Interface variants of a nanobody against Caenorhabditis elegans Her-1

A tyrosine on a helix of Caenorhabditis elegans protein Her-1 meets all three complementarity-determining regions (CDRs) of the 123-residue nanobody examined here. The surrounding site mixes aliphatic side chains with lysines and a glutamate. Nothing here is measured: the structures are predicted, and each effect is judged by a computed interface score.

Target sequence: TLTKELIKDAAEKCCTRNRQECCIEIMKFGTPIRCGYDRDPKLPGYVYKCLQNVLFAKEPKKKINLDDSVCCSVFGNDQNDSGRRCENRCKNLMTSPSIDAATRLDSIKSCSLLDNVLYKCFEKCRSLRKDGIKIEVLQFEEYCNATFIQKRTFRGV

Starting nanobody: ELQLVESGGGLVQAGGSLTVSCAASGFLSSMALTGWSRQAPGKERELVAMILKKGTTLYADTVEGRFTISRDNAKNTLYLQMNSLKPEDTAMYYCVAERPGSFGSPRGDFDYWGQGTQVTVSG

In silico complex, binder last:
Amino acid sequence: TLTKELIKDAAEKCCTRNRQECCIEIMKFGTPIRCGYDRDPKLPGYVYKCLQNVLFAKEPKKKINLDDSVCCSVFGNDQNDSGRRCENRCKNLMTSPSIDAATRLDSIKSCSLLDNVLYKCFEKCRSLRKDGIKIEVLQFEEYCNATFIQKRTFRGV
Amino acid sequence: ELQLVESGGGLVQAGGSLTVSCAASGFLSSMALTGWSRQAPGKERELVAMILKKGTTLYADTVEGRFTISRDNAKNTLYLQMNSLKPEDTAMYYCVAERPGSFGSPRGDFDYWGQGTQVTVSG
Repeated sequence: TLTKELIKDAAEKCCTRNRQECCIEIMKFGTPIRCGYDRDPKLPGYVYKCLQNVLFAKEPKKKINLDDSVCCSVFGNDQNDSGRRCENRCKNLMTSPSIDAATRLDSIKSCSLLDNVLYKCFEKCRSLRKDGIKIEVLQFEEYCNATFIQKRTFRGV
Repeated sequence: ELQLVESGGGLVQAGGSLTVSCAASGFLSSMALTGWSRQAPGKERELVAMILKKGTTLYADTVEGRFTISRDNAKNTLYLQMNSLKPEDTAMYYCVAERPGSFGSPRGDFDYWGQGTQVTVSG
């Protein structure tokens, strides 16, 4: 559990003075990093990385690479999820720097309860990116779609 | 059960080229993923190149532009052509494959592994 002292220290080190109260609030409530940094596409990544480095310095396994949020797009293929609820939940959790990795992944996994195929695709996307394999959305959909269709056909009827 | 047998490893000087091959006992084109994983001494295994079922190829950043994966469906053989080799490419190279629907193991592994072929790059 993150202490108030650690959250304050992270905000002081990573956020500009006029945005420190906002940074404290997003870390306290586990929400996505915004605080006015979202107008420059590079600044949210820098602040996100800095916050995680301070918050989880002793526990690197609790960090998630912000770029892994591209893997959330697999949930847009969930025909049972009108309104893209699980895709949006995934993106919000993946961009929330103060929630530990296990908690974020458990919440993402539990969003789509049916057969977990999309979560398995999401985990595979992250695994390939960990090896440095650049995955474009179309290329990954070829893999995930082929596997998803094959599994539904095998189990269907 | 699919069996994978690698060959073509050896000693090569930095900047040189080498092609390793993987002969399969079953149809590689029926796999969701086939590829090459490598493991250097004391390091974790890493996937360096893969071919998806419909032929799309993908590469790790560390080898992109230098390595080329290809599949000959008639010979049921997977190839990895390695150019501009560096000492850090020294590793045991494994042919790997994944069935449709398996998604690998929970740890992101593959269903089938060859026994590997050693590639050693000397400076």

Numbering is sequential along each chain and follows no antibody scheme. In the starting model, binder residues Ala32, Leu52, Glu98 and Phe103 surround that tyrosine, Tyr143, while the framework and CDR2 meet the target loop around Ile133. Each candidate is made from, and compared with, the incumbent, the best design up to that point. All mutations are in the binder.

The first candidate is p.Leu58Tyr/p.Glu98Gln. Leu58 in CDR2 rests against target Ile133 and Ile135, while Glu98 in CDR3 forms a salt bridge with target Lys124 and a hydrogen bond to Tyr143. Predicted binding is far weaker, and the nanobody can no longer be placed reliably. Removing the charge opposite Lys124 is a plausible cause, but this candidate cannot separate the two mutations.

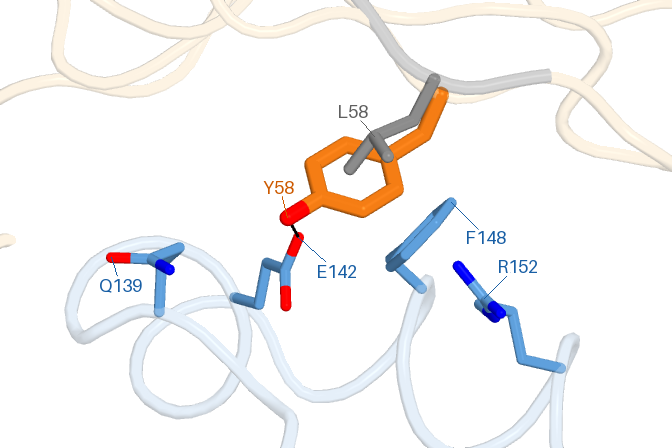
The p.Leu58Tyr site, with the previous binder overlaid on the new pose, shows the old side chain in gray, the new one in orange, and target Gln139, Glu142, Phe148 and Arg152 in blue. Throughout, dashed lines are the polar contacts of just the one model drawn; the description keeps to bonds found in a majority of the models.

In CDR3, p.Pro100Thr replaces a proline that lies against target Gln150. The mutation is predicted to weaken binding. Threonine keeps the contact and adds a hydrogen bond to Gln150; elsewhere, other contacts form, but binder Asp61 loses its salt bridge with target Lys134. The rigidity of proline may be worth more to this loop than an added polar bond.

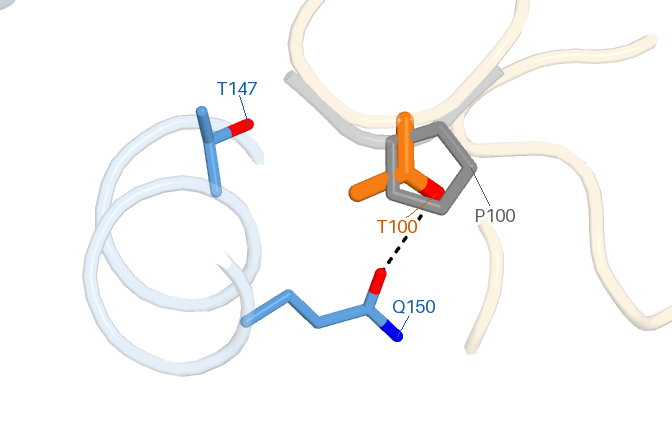
The p.Pro100Thr site is shown with target Thr147 and Gln150.

Candidate p.Tyr59Trp/p.Phe103Gln alters two CDRs. Tyr59 in CDR2 only grazes target Gly132, Ile133 and Lys134, whereas Phe103 in CDR3 nestles among target Val117, Lys120, Cys121, Tyr143 and Thr147. The pair is predicted to be severely damaging and yields no dependable binding geometry. A polar amide would poorly replace an aromatic ring in this largely nonpolar patch, although the bulkier tryptophan may also contribute.

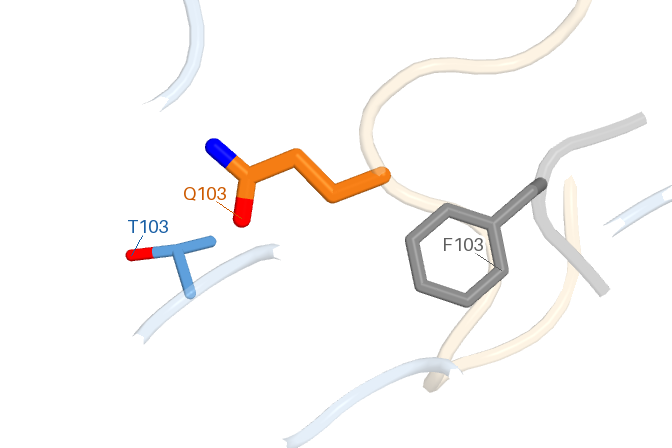
Binder mutation p.Phe103Gln is shown with target Thr103, the previous binder overlaid on the new pose.

The CDR1 mutation p.Leu33Val shortens a residue in only marginal contact with target Lys124 and Tyr143. This candidate is predicted to bind far more weakly, and its position on the target is uncertain. Such light contacts do not explain so large an effect. One possibility is that the β-branched valine disturbs the packing that supports the binding loops.

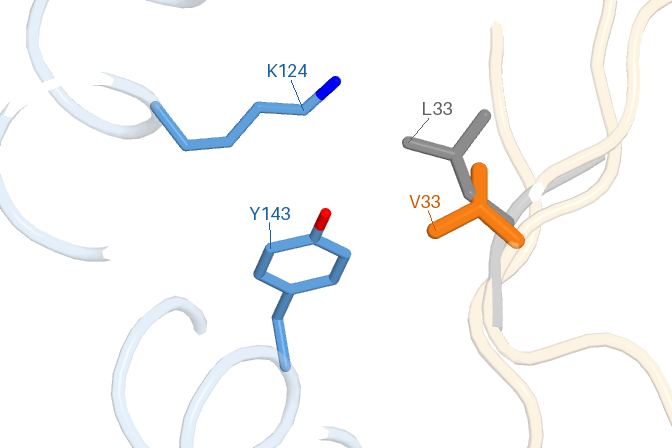
The p.Leu33Val site is shown with target Lys124 and Tyr143.

In p.Thr56Asn, the original CDR2 threonine leans on target Gln139 and hydrogen-bonds to Glu142. The candidate is inferior by the score. Asparagine retains a bond to Glu142 but gives up the Gln139 contact, and binder Phe103 parts from target Thr147. The threonine methyl group probably provides a fit that the amide cannot reproduce.

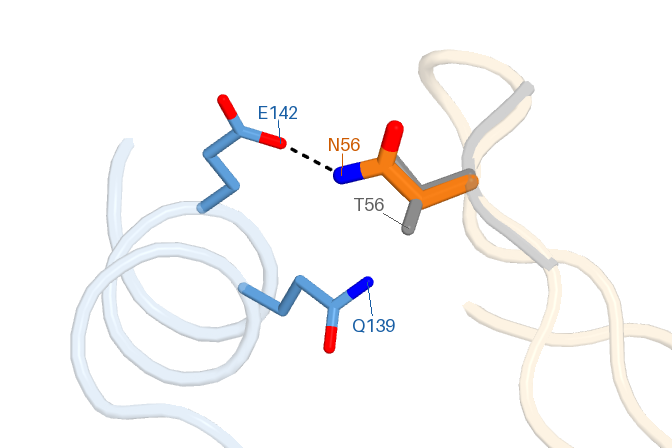
The p.Thr56Asn site is shown with target Gln139 and Glu142.

Candidate p.Lys53Ile/p.Ser105Lys changes a CDR2 lysine that brushes target Gln150 and a CDR3 serine with no persistent partner. The pair is predicted to be advantageous and becomes the incumbent. Ile53 lightly touches target Glu142 and Ala146, and Lys105 makes no lasting contact, but the backbones of binder Lys54 and Gly55 now hydrogen-bond to Glu142. A better-seated CDR2 turn could account for the gain, though neither mutation can be credited alone.

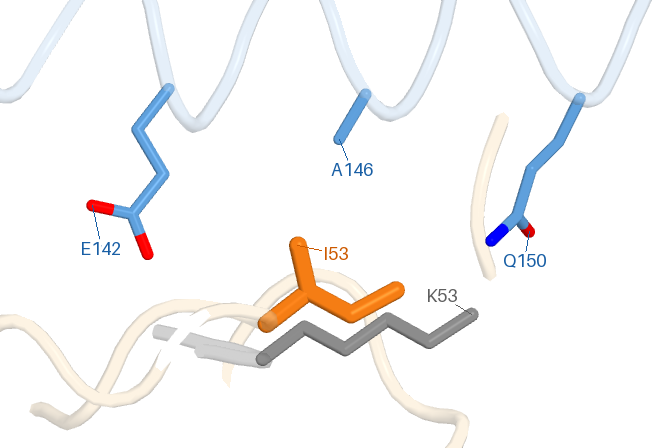
The p.Lys53Ile site is shown with target Glu142, Ala146 and Gln150.

Next, p.Pro106Gly removes a CDR3 proline that has no consistent contact with the target. Predicted binding is stronger, and the mutation joins p.Lys53Ile/p.Ser105Lys in the incumbent. The Gly106 backbone forms a hydrogen bond to target Ser127. Glycine frees the backbone from the constraint of the proline ring, which may let this part of the loop settle against the helix.

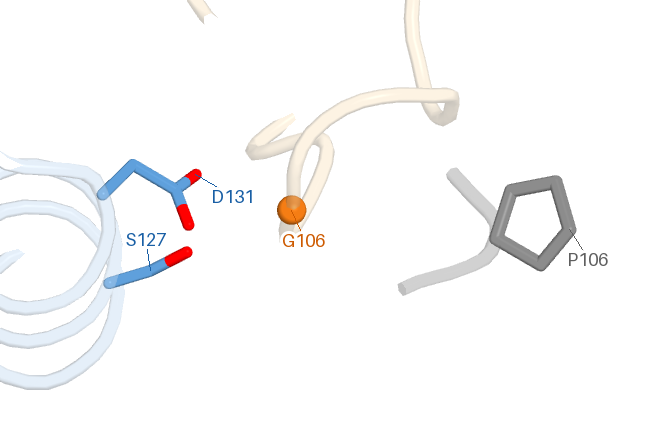
The p.Pro106Gly site is shown with target Ser127 and Asp131, the previous binder overlaid on the new pose.

Nearby, p.Gly104Asn adds a side chain to a CDR3 residue whose backbone hydrogen-bonds to target Lys124. It is predicted to be tolerated, with essentially no change, and the incumbent stays. Asn104 preserves the bond, while packing contacts elsewhere are both gained and lost. Because the interaction uses the main chain, it apparently does not require glycine.

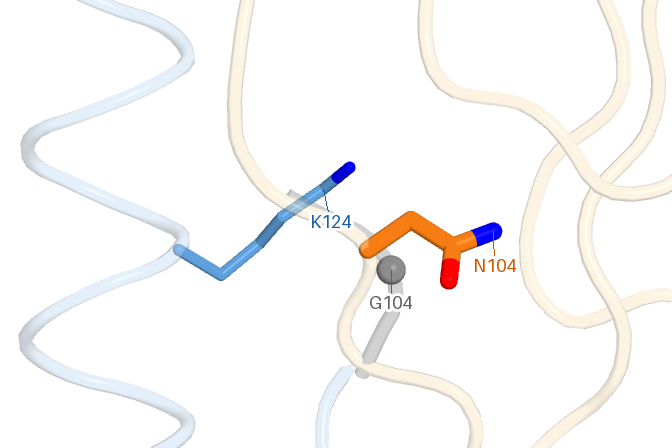
The p.Gly104Asn site is shown with target Lys124.

Candidate p.Gly101Leu enlarges another CDR3 glycine, one that just reaches target Thr147. It is predicted to bind more weakly. Leucine gains contacts with target Thr147, Gln150 and Lys151, but binder Ala32 leaves target Tyr143 and binder Gly55 loses its bond to target Glu142. Binder Arg107 also approaches the like-charged target Arg126. The added bulk seems to gain local packing at the expense of the wider fit.

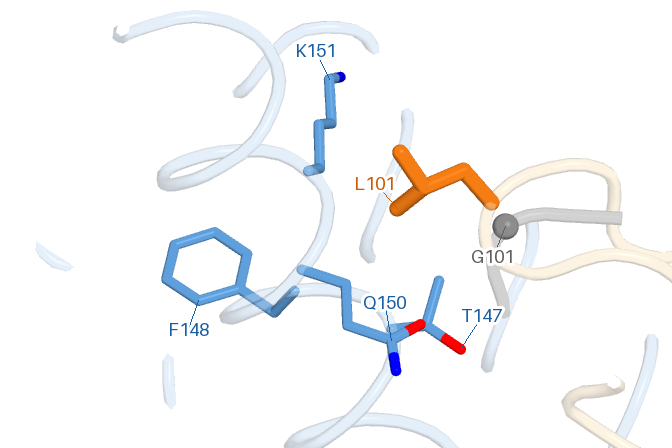
The p.Gly101Leu site is shown with target Thr147, Phe148, Gln150 and Lys151.

In CDR2, p.Lys54Gly removes the side chain of a residue that lies along target Glu142 and bonds to it through the backbone. The mutation is predicted to weaken binding greatly. Gly54 holds no stable contact, and binder Leu52 separates from target Glu142 and Tyr143. New framework bonds to target Lys130 and Asp131 do not compensate. Glycine may leave this turn too flexible to stay seated.

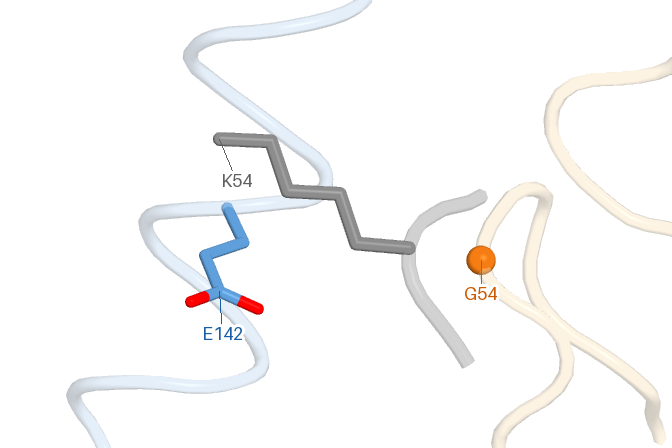
The p.Lys54Gly site is shown with target Glu142.

The adjacent mutation, p.Gly55His, affects a glycine whose backbone also bonds to target Glu142. By the score, it is inferior to the incumbent. His55 loses the hydrogen bond and only skims the glutamate, and binder Met50 loses contact with target Ile133. The turn may need a backbone geometry, or a closeness of approach, that suits glycine best.

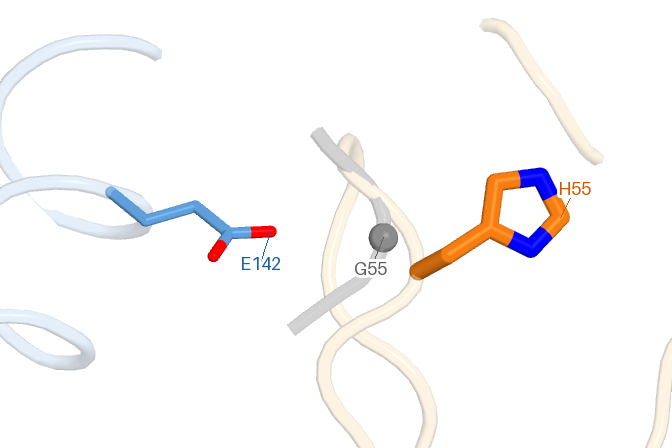
The p.Gly55His site is shown with target Glu142.

Candidate p.Tyr59Phe deletes the hydroxyl of a CDR2 residue that, in the incumbent, shares a main-chain hydrogen bond with target Lys134. Predicted binding is about the same, and the mutation is not carried forward. Phe59 keeps that bond, with some exchange of contacts around binder Ile53 and Pro100. The hydroxyl therefore appears dispensable.

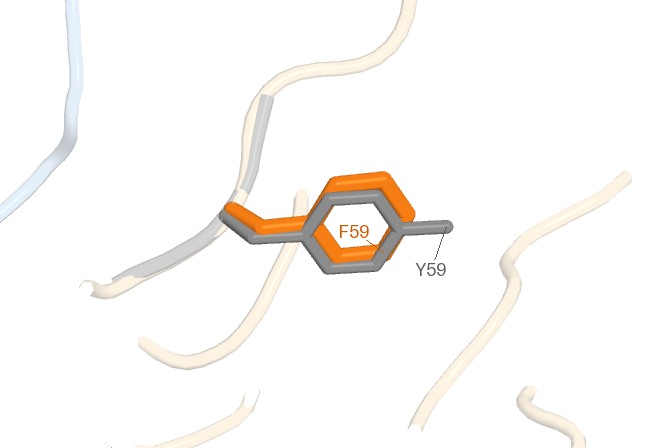
The p.Tyr59Phe site is shown with no target residue near enough to draw.

With p.Gly55Arg, a long, positively charged side chain is placed on the CDR2 glycine that bonds to target Glu142. The change is predicted to be highly damaging, and no credible docked arrangement emerges. Although arginine could in principle pair with glutamate, this result and the histidine variant together suggest that the turn accommodates large side chains poorly.

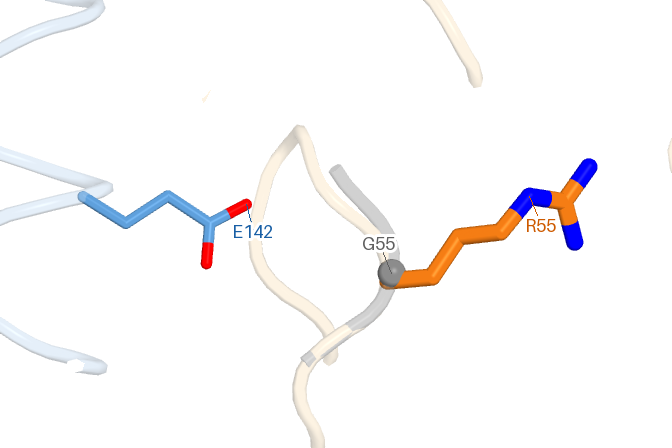
The p.Gly55Arg site is shown with target Glu142.

Candidate p.Leu58Tyr changes only the CDR2 leucine, which in the incumbent sits against target Ile133 and Gln139. It is predicted to bind more tightly and becomes the incumbent. Tyr58 contacts target Ile133, Ile135 and Leu138 and hydrogen-bonds to the backbones of Val137 and Gln139. The pose shifts, bringing binder Leu33 onto target Leu128 and binder Phe103 onto target Lys124. Tyrosine probably suits this loop because its ring covers aliphatic side chains while its hydroxyl reaches exposed backbone. This points to p.Glu98Gln as the likelier liability in the first candidate, although the backgrounds differ.

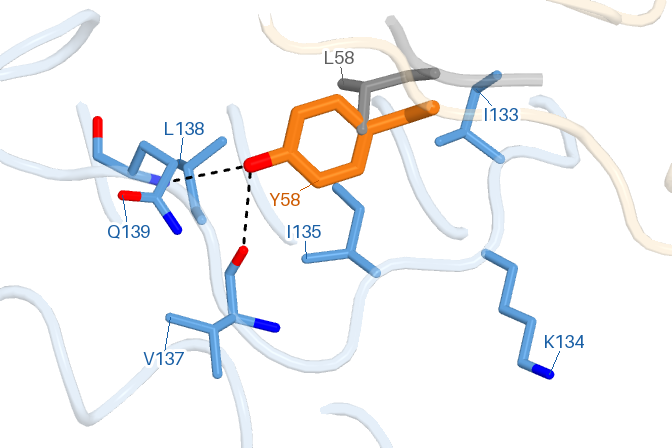
The p.Leu58Tyr site is shown with target Ile133, Lys134, Ile135, Val137, Leu138 and Gln139.

The best design overall is p.Lys53Ile/p.Leu58Tyr/p.Ser105Lys/p.Pro106Gly. It is far superior to the start by the score, and its interface is predicted with moderate confidence.

Final nanobody: ELQLVESGGGLVQAGGSLTVSCAASGFLSSMALTGWSRQAPGKERELVAMILIKGTTYYADTVEGRFTISRDNAKNTLYLQMNSLKPEDTAMYYCVAERPGSFGKGRGDFDYWGQGTQVTVSG

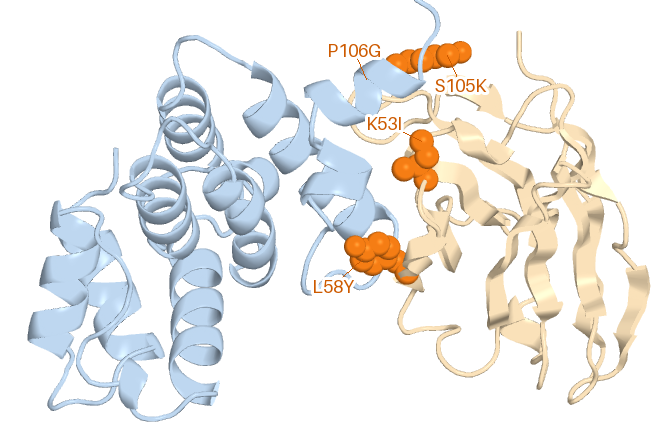
The whole final complex is shown with the target in pale blue, the binder in pale orange, and side chains that differ from the start as orange spheres.

Against this target, the predictions favor nonpolar packing around Tyr143 and Leu128, bordered by well-placed polar bonds. Binder Ala32, Leu33, Met50, Leu52 and Phe110 supply the packing, Phe103 covers the patch by target Val117 and Cys121, and binder Glu98 links target Lys124 and Tyr143. An aromatic ring at 103 and an acid at 98 appear worth keeping, though each is changed only alongside another mutation.

In CDR2, the predictions favor a turn at positions 53 to 56 that presents its backbone to target Glu142, with lysine at 54, glycine at 55 and threonine at 56. Isoleucine at 53 is supported only together with lysine at 105. Tyrosine at 58 matches the target loop from Ile133 to Gln139, and CDR3 does best with proline at 100 and glycine at 106. Positions 59 and 104, which bond through their backbones, accept the replacements tested.

The changes to avoid, by these predictions, are valine at binder position 33, glycine at 54, asparagine at 56, threonine at 100, and bulky side chains at 55 or 101, even where they add contacts of their own.